# Substitutions in a minibinder against a lasso peptide biosynthesis B2 protein

The binder covered a surface of the Lachnospiraceae lasso peptide biosynthesis B2 protein where helices and loops adjoin a set of strands. The starting design was a 63-residue minibinder with three helices.

Target sequence: MNVVNFFKINPNKKMTLAIYGLTAFYRAQMLLIPSKKLEQHWGDKGVESPEEDTREHYWYAYCVSCEVNRIADKTPWESKCLVRALTARFLLHRKSILTTMYLGVGKDEQGSMIAHAWLRCGDKYVTGGDGSSYATVAKFCM

Starting binder sequence: MKEFKKIMKKIEKGEATEEDVLEAVILELQYGRELIKSGEDEEFKEEFGDKFIKLAKKLEKQR

A model of the two together, with the target as the first chain:
Amino acid sequence: MNVVNFFKINPNKKMTLAIYGLTAFYRAQMLLIPSKKLEQHWGDKGVESPEEDTREHYWYAYCVSCEVNRIADKTPWESKCLVRALTARFLLHRKSILTTMYLGVGKDEQGSMIAHAWLRCGDKYVTGGDGSSYATVAKFCM
Amino acid sequence: MKEFKKIMKKIEKGEATEEDVLEAVILELQYGRELIKSGEDEEFKEEFGDKFIKLAKKLEKQR
């Protein structure tokens, strides 16, 4: 079975393969690229996307959210909050859907500092929750 | 991680900028597993965690 026939038979498999590739790519990027160079690719710093969007965009964002979280739980490489947010952001950006990615800091259950990343589309949160437990340090619109 | 500790020292001295705080957050997202595995790094994070979060909240209010 060739690659073209695979995608024709299984349209959900296209998104699945893309998510595996994207999570691997972003995880590798996090390990290899310095922090200051990494953020240069995250869009407009300090800018927020609109607080409302269309029903069609929300449906696609919901599908992306479900599939990114499902697949990220299964990858052999670490696919935590930043990797998930960047992966979901890419898929939404391909459809010209604007998002805001937030980076923040809070405390874990042991009282230690923990960083977090989450993604918003309109008034919906796509990955990483709504960030209510975290102080926002930066935001990026793309 | 030398860069992370440098930023924490700046926070302790009251010299950290908004850019320093952002870099520390990104470093934690990139390498947090390595920092957490160290017992000394775990105690370091707990000891200075309150100061870091207070600074982040202060900067958030100023925006």
């Amino acid at each position: 079975m060739n690659v073209v026939n695979f995608f024709k038979i299984n349209p959900n498999k296209k998104m699945t393969l893309a998510i595996y590739g994207l999570t691997a790519f972003y995880r590798a990027q996090m390990l290899l690229i310095p922090s200051k160079k990494l953020e240069q690719h995250w869009g407009d710093k300090g800018v927020e996307s609109p607080e409302e969007d269309t029903r069609e965009h929300y449906w696609y964002a919901y599908c992306v959210s479900c599939e990114v979280n499902r697949i990220a739980d299964k990858t052999p490489w670490e696919s935590k909050c930043l990797v998930r947010a960047l992966t979901a952001r890419f898929l939404l950006h391909r459809k010209s859907i604007l998002t805001t990615m937030y980076l923040g800091v809070g405390k874990d259950e042991q009282g230690s500092m923990i960083a977090h990343a989450w993604l918003r589309c309109g008034d919906k949160y796509v990955t990483g929750g709504d960030g209510s437990s975290y102080a926002t340090v930066a935001k990026f619109c793309m | 991680m030398k860069e992370f500790k440098k930023i924490m020292k700046k926070i302790e001295k009251g010299e950290a900028t908004e850019e320093d705080v952002l870099e520390a957050v990104i470093l934690e997202l990139q390498y947090g597993r390595e920092l957490i595995k160290s017992g000394e790094d775990e105690e370091f994070k707990e000891e200075f965690g309150d100061k870091f979060i207070k600074l982040a909240k202060k900067l958030e209010k100023q925006r």

All structures and changes in binding described here were computed, with none measured experimentally. A script chose the substitutions, and each mutant was built from and compared with the running best, initially the starting design. Substituted positions always refer to the binder.

## E to F at position 28, Y to N at 31, R to S at 33, F to L at 52

This mutant was a far poorer predicted binder. Originally, E28 in helix 2 and F52 in helix 3 both lay against target M113, R33 formed a salt bridge with target E78, and Y31 grazed the surface. The mutant could not be placed reliably, so its contacts offered no explanation.

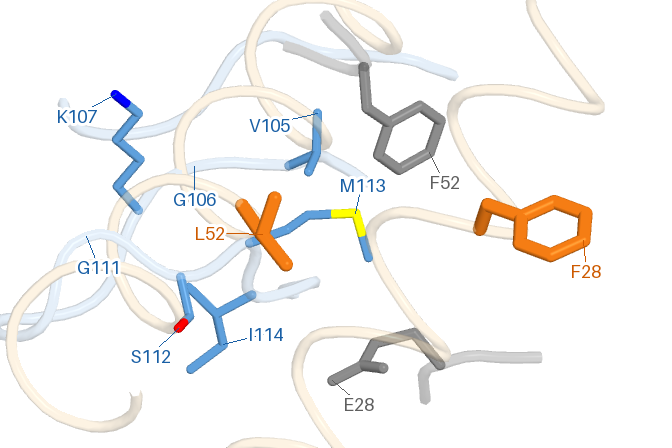
E to F at position 28 and F to L at 52, overlaid on the earlier pose near target V105 and M113, with old side chains gray, new ones orange and target residues blue. The close-ups each come from a single predicted structure, whose polar contacts are dashed; the text counts only contacts that most of the models share.

## V to I at position 25, A to V at 56

Predicted affinity decreased. In helix 2, I25 reached target V105 and A115 as well as V137, while V56 in helix 3 made firmer contact than alanine had. However, binder E28 left target M113, and binder R33 switched from target E78 to D108, suggesting that the added bulk shifted the fit.

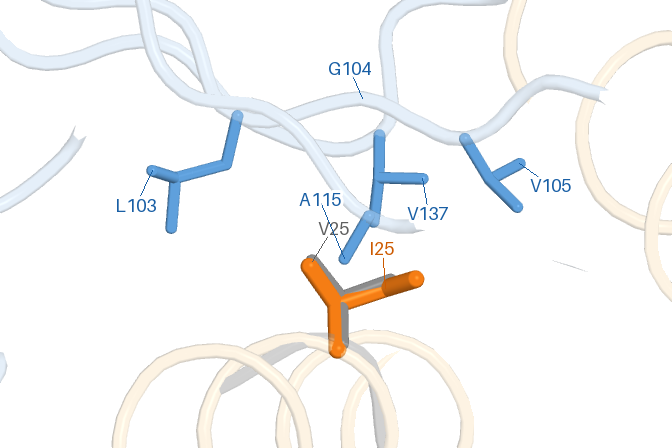
V to I at position 25, beside target V105, A115 and V137.

## R to P at position 33, E to K at 43, F to I at 44, D to E at 50

The modelled interface improved, and this mutant became the running best. P33 in helix 2 still touched target E78 but lacked arginine's salt bridge. In helix 3, E50 preserved the charge pairing with target K107, while positions 43 and 44 stayed off the interface. Binder E34 gained a salt bridge to target R27, and binder K45 a hydrogen bond to the backbone of target M113. Proline can bend a helix and may have repositioned its neighbours, although its effect was not isolated.

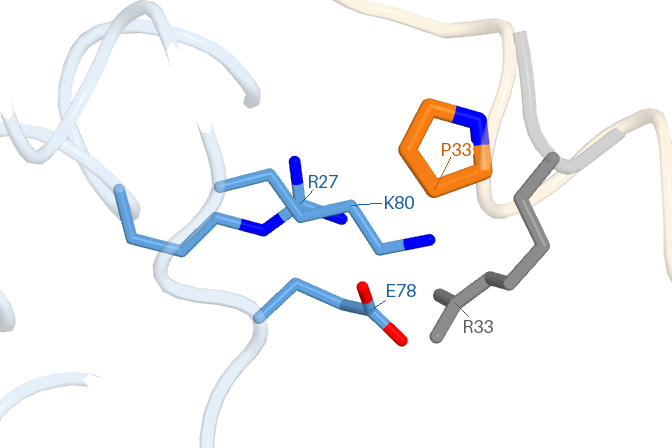
R to P at position 33, with target R27, E78 and K80.

## L to M at position 27, E to D at 28, E to S at 50, F to W at 52

Predicted binding was much weaker. In helix 2, M27 only brushed target S35, where leucine had packed, and the shorter D28 lost target M113 while gaining a hydrogen bond to the A115 backbone. In helix 3, uncharged S50 lost the salt bridge to target K107, whereas W52 kept phenylalanine's partners. The losses probably outweighed the new bond.

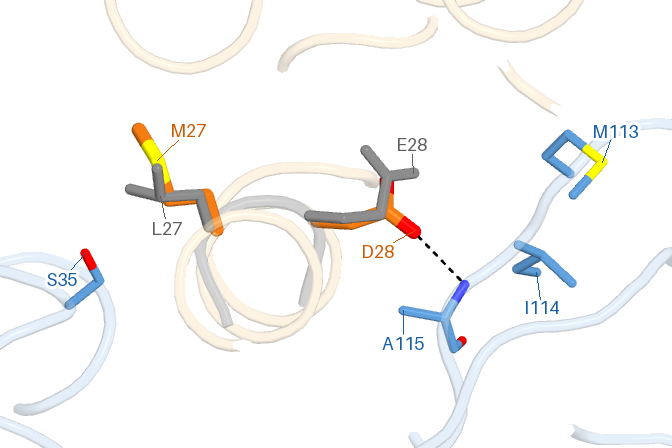
E to D at position 28 and L to M at 27, near target S35, M113 and A115.

## K to R at position 13, I to V at 53

Predicted affinity fell. Position 13 in helix 1 had no persistent contact with either side chain. In helix 3, the smaller V53 retained target G106 and K107 but lost V105 and M113, so reduced hydrophobic packing may have contributed in this background.

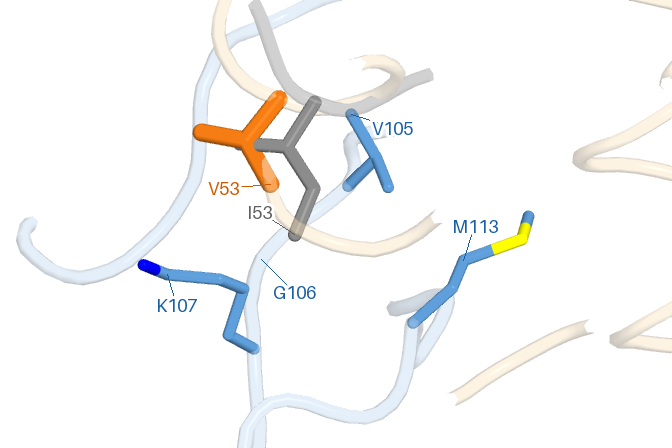
I to V at position 53, with target V105, G106, K107 and M113.

## L to M at position 22, F to A at 52, A to E at 56

The modelled interface deteriorated sharply, and no dependable pose emerged. L22 in helix 2 had rested on target V137 and A138, and F52 in helix 3 on target V105 and M113. Removing that aromatic ring, or putting a charge at position 56 beside the hydrophobic strands, could have been responsible.

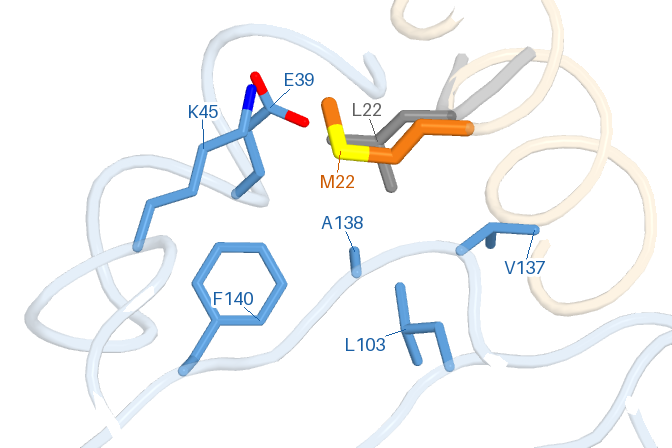
L to M at position 22, near target L103, V137 and A138.

## E to H at position 19, I to R at 26, Q to M at 30, R to K at 63

A large fall in predicted affinity followed. In helix 2, M30 could not reproduce glutamine's hydrogen bonds to the backbone of target M30 and I33. R26 bonded to target S35 but placed a charge where isoleucine had packed against target W42, and H19 made only glancing contact. At the binder's end, K63 lost arginine's bond to the target V137 backbone. The missing backbone bonds were a plausible cause.

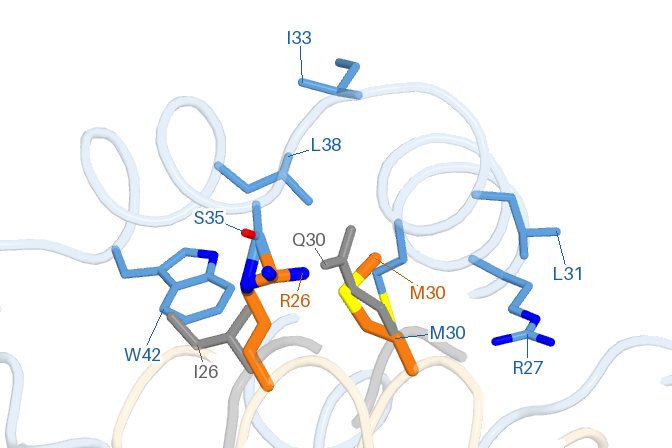
Q to M at position 30 and I to R at 26, among target M30, I33, S35 and W42.

## F to L at position 4, L to V at 22, P to A at 33

The result was a poorer predicted binder. L4 in helix 1 lost phenylalanine's faint contact with target M113. In helix 2, V22 still met target V137 and A138, but A33 only skimmed target E78. All three side chains were smaller, which may have loosened the packing.

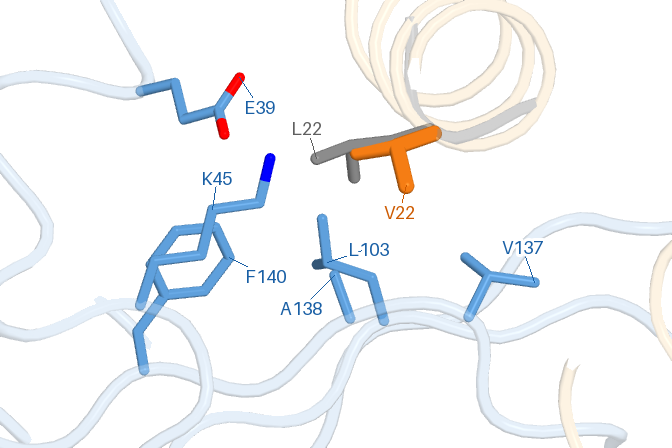
L to V at position 22, near target L103, V137 and A138.

## Q to M at position 30, P to K at 33, K to R at 45, F to Y at 52

Predicted affinity decreased steeply. In helix 2, M30 kept glutamine's packing partners but not its side-chain hydrogen bonds, and K33 lost contact with target E78. In helix 3, R45 lost the bond to the target M113 backbone, while Y52 packed as phenylalanine had. Lost polar contacts again offered a likely explanation.

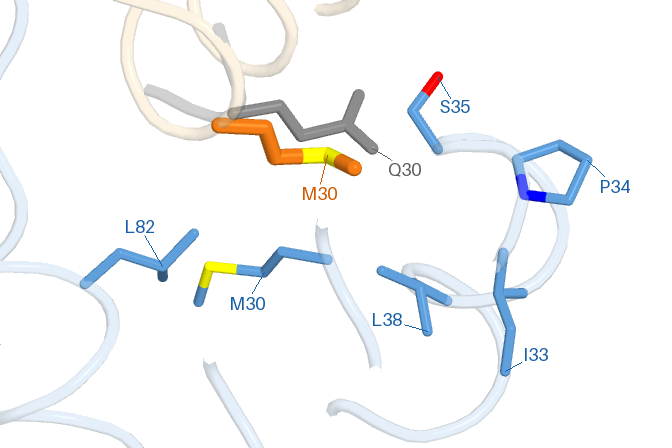
Q to M at position 30, with target M30, I33, S35 and L38.

## K to L at position 45, A to W at 56

These helix 3 substitutions made predicted binding far weaker and left the binder's placement uncertain. K45 had bonded to the backbone of target M113, and A56 had sat close to target V105, A135 and V137. Tryptophan may have been too large for that space.

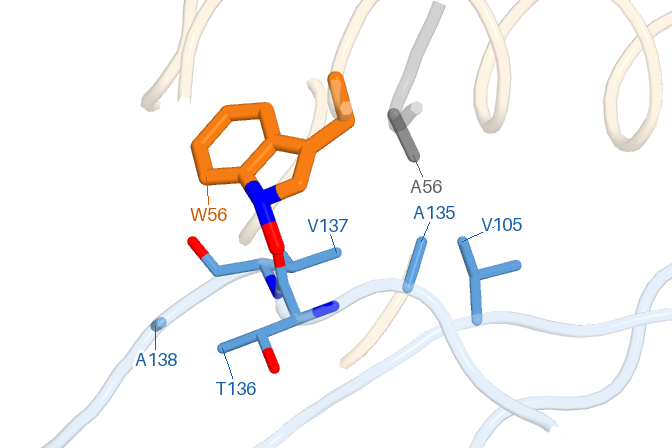
A to W at position 56, beside target V105, A135 and V137.

## E to R at position 23, I to E at 36

Predicted affinity rose, and both helix 2 substitutions were carried forward. R23 kept glutamate's contacts with target S35 and K36, adding a hydrogen bond to the S35 backbone and a salt bridge to target E39. E36 paired with target K80, where isoleucine had made no lasting contact. Better charge complementarity probably accounted for the gain, although the two contributions were not separated.

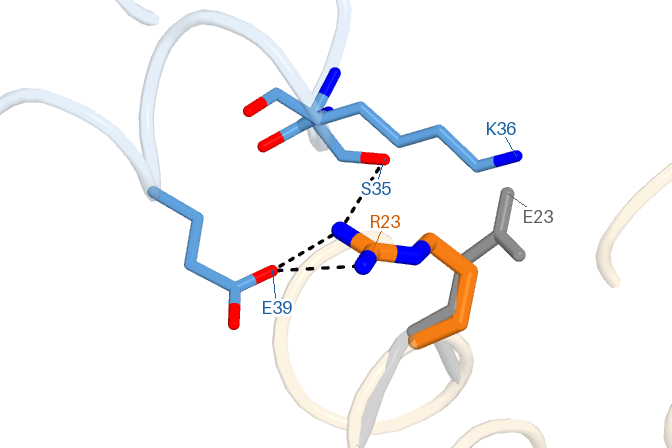
E to R at position 23, with target S35, K36 and E39.

## Q to L at position 30, G to T at 49

This pair produced a much poorer predicted binder. L30 in helix 2 still packed against target M30, S35 and L38, but its nonpolar side chain could not bond to the target backbone. T49 in helix 3 engaged target K107, S112 and M113, where glycine had hardly made contact. These additions apparently failed to compensate, or themselves crowded the interface.

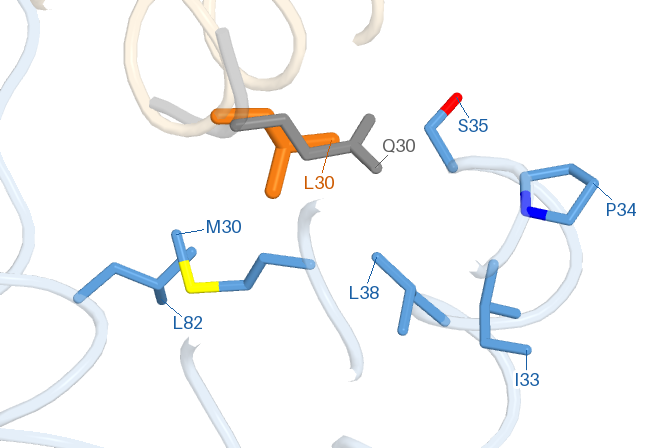
Q to L at position 30, with target M30, I33, S35 and L38.

## I to V at position 11, E to L at 46, I to V at 53

Predicted binding was stronger, making this the running best. Position 11 in helix 1 remained off the interface. In helix 3, L46 settled against target loop residues Q110 and S112, which glutamate had not steadily engaged. V53 lost target M113 but this time kept V105. Since V53 had also appeared in a poorer mutant, leucine's new packing was the likelier source of the gain.

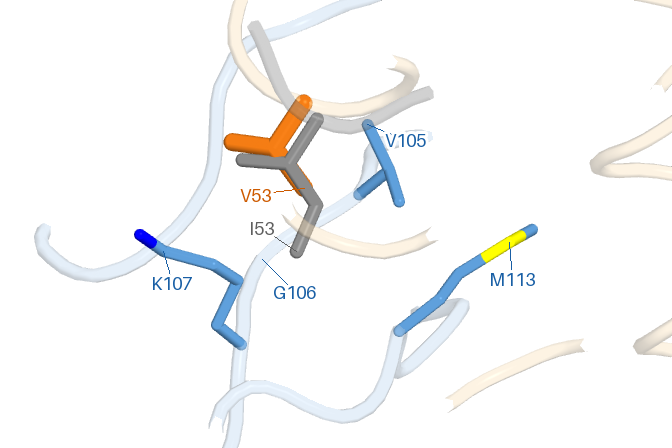
I to V at position 53, near target V105, G106, K107 and M113.

## V to E at position 21, I to V at 26

With these helix 2 substitutions, the modelled interface deteriorated. E21 still contacted target V137 but brought a charge to a hydrophobic partner. The shorter V26 kept target S35 and W42 while losing E39 and L103. Either change could have been costly.

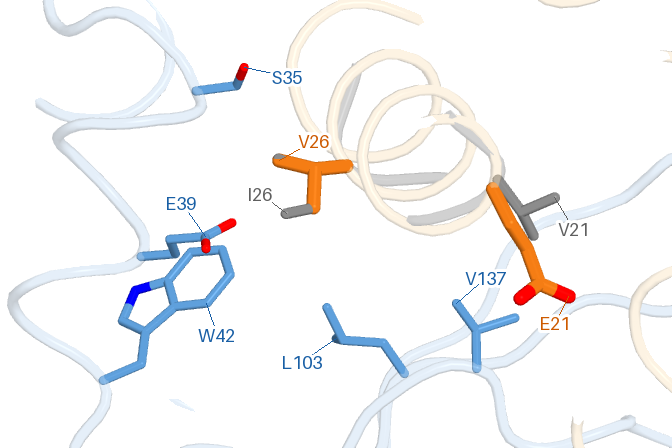
I to V at position 26 and V to E at 21, near target W42, L103 and V137.

## E to R at position 42, Q to E at 62

Predicted affinity was essentially unchanged, and the running best was retained. In helix 3, E42 had grazed target S112, and R42 only brushed that residue and nearby D108 and Q110. Position 62 had no steady partner before or after, consistent with both sites being peripheral.

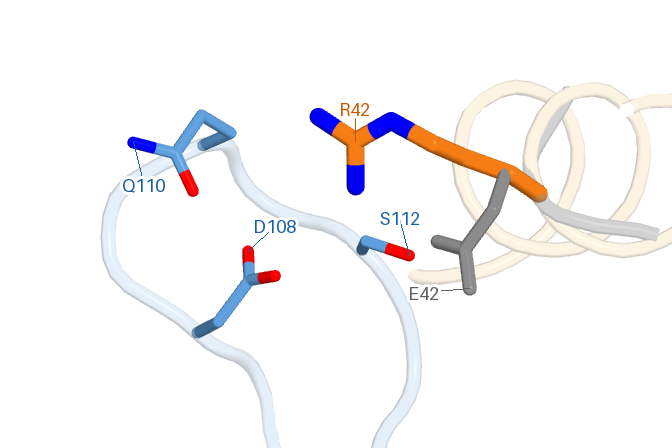
E to R at position 42, beside target D108, Q110 and S112.

## G to S at position 32, L to M at 35

Predicted affinity increased, and both helix 2 substitutions were kept. Neither original residue had a steady target contact; S32 lightly touched target K80, and M35 remained unengaged. Elsewhere, binder M8 met target M113, binder L29 met target L103, and binder E36 regained its salt bridge with target K80. Direct contacts explained little, but replacing flexible glycine may have steadied the helix.

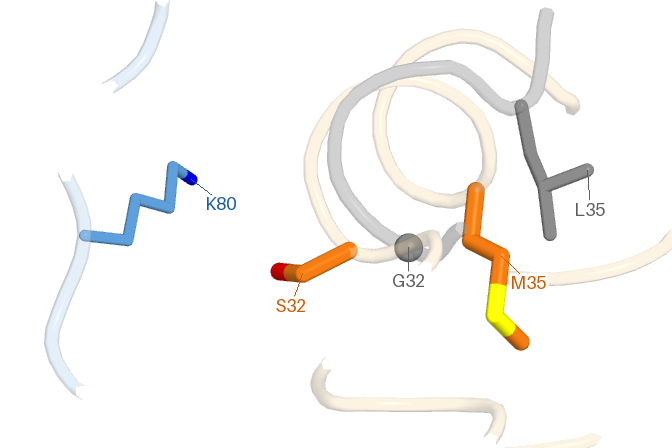
G to S at position 32 and L to M at 35, with target K80.

## The final design and the target's preferences

The last mutant was the best overall and a far better predicted binder than the start. It carried V11, R23, S32, P33, M35, E36, K43, I44, L46, E50 and V53.

Final binder sequence: MKEFKKIMKKVEKGEATEEDVLRAVILELQYSPEMEKSGEDEKIKLEFGEKFVKLAKKLEKQR

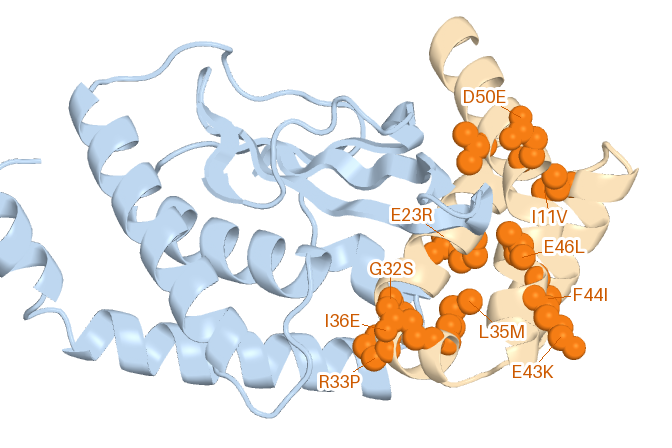
The final complex, with the target pale blue, the binder pale orange and side chains that differ from the start as orange spheres.

The predictions favored a closely fitted hydrophobic face, with binder V21, L22, V25, I26, L29, F52 and V53 covering the target strands around L103, V105, A115 and V137. They also favored glutamine at position 30, whose amide bonded to the target backbone. Around this core, the preferred design paired binder R23 with target E39, and binder E34, E36 and E50 with target R27, K80 and K107, respectively. Binder P33 and L46 added packing against target loops.

The predictions argued against nonpolar replacements for binder Q30, charges at positions 21 and 26, side chains larger than alanine at 56, and replacement of E28 or F52. Every mutant combined substitutions, so these preferences for individual positions remained inferences.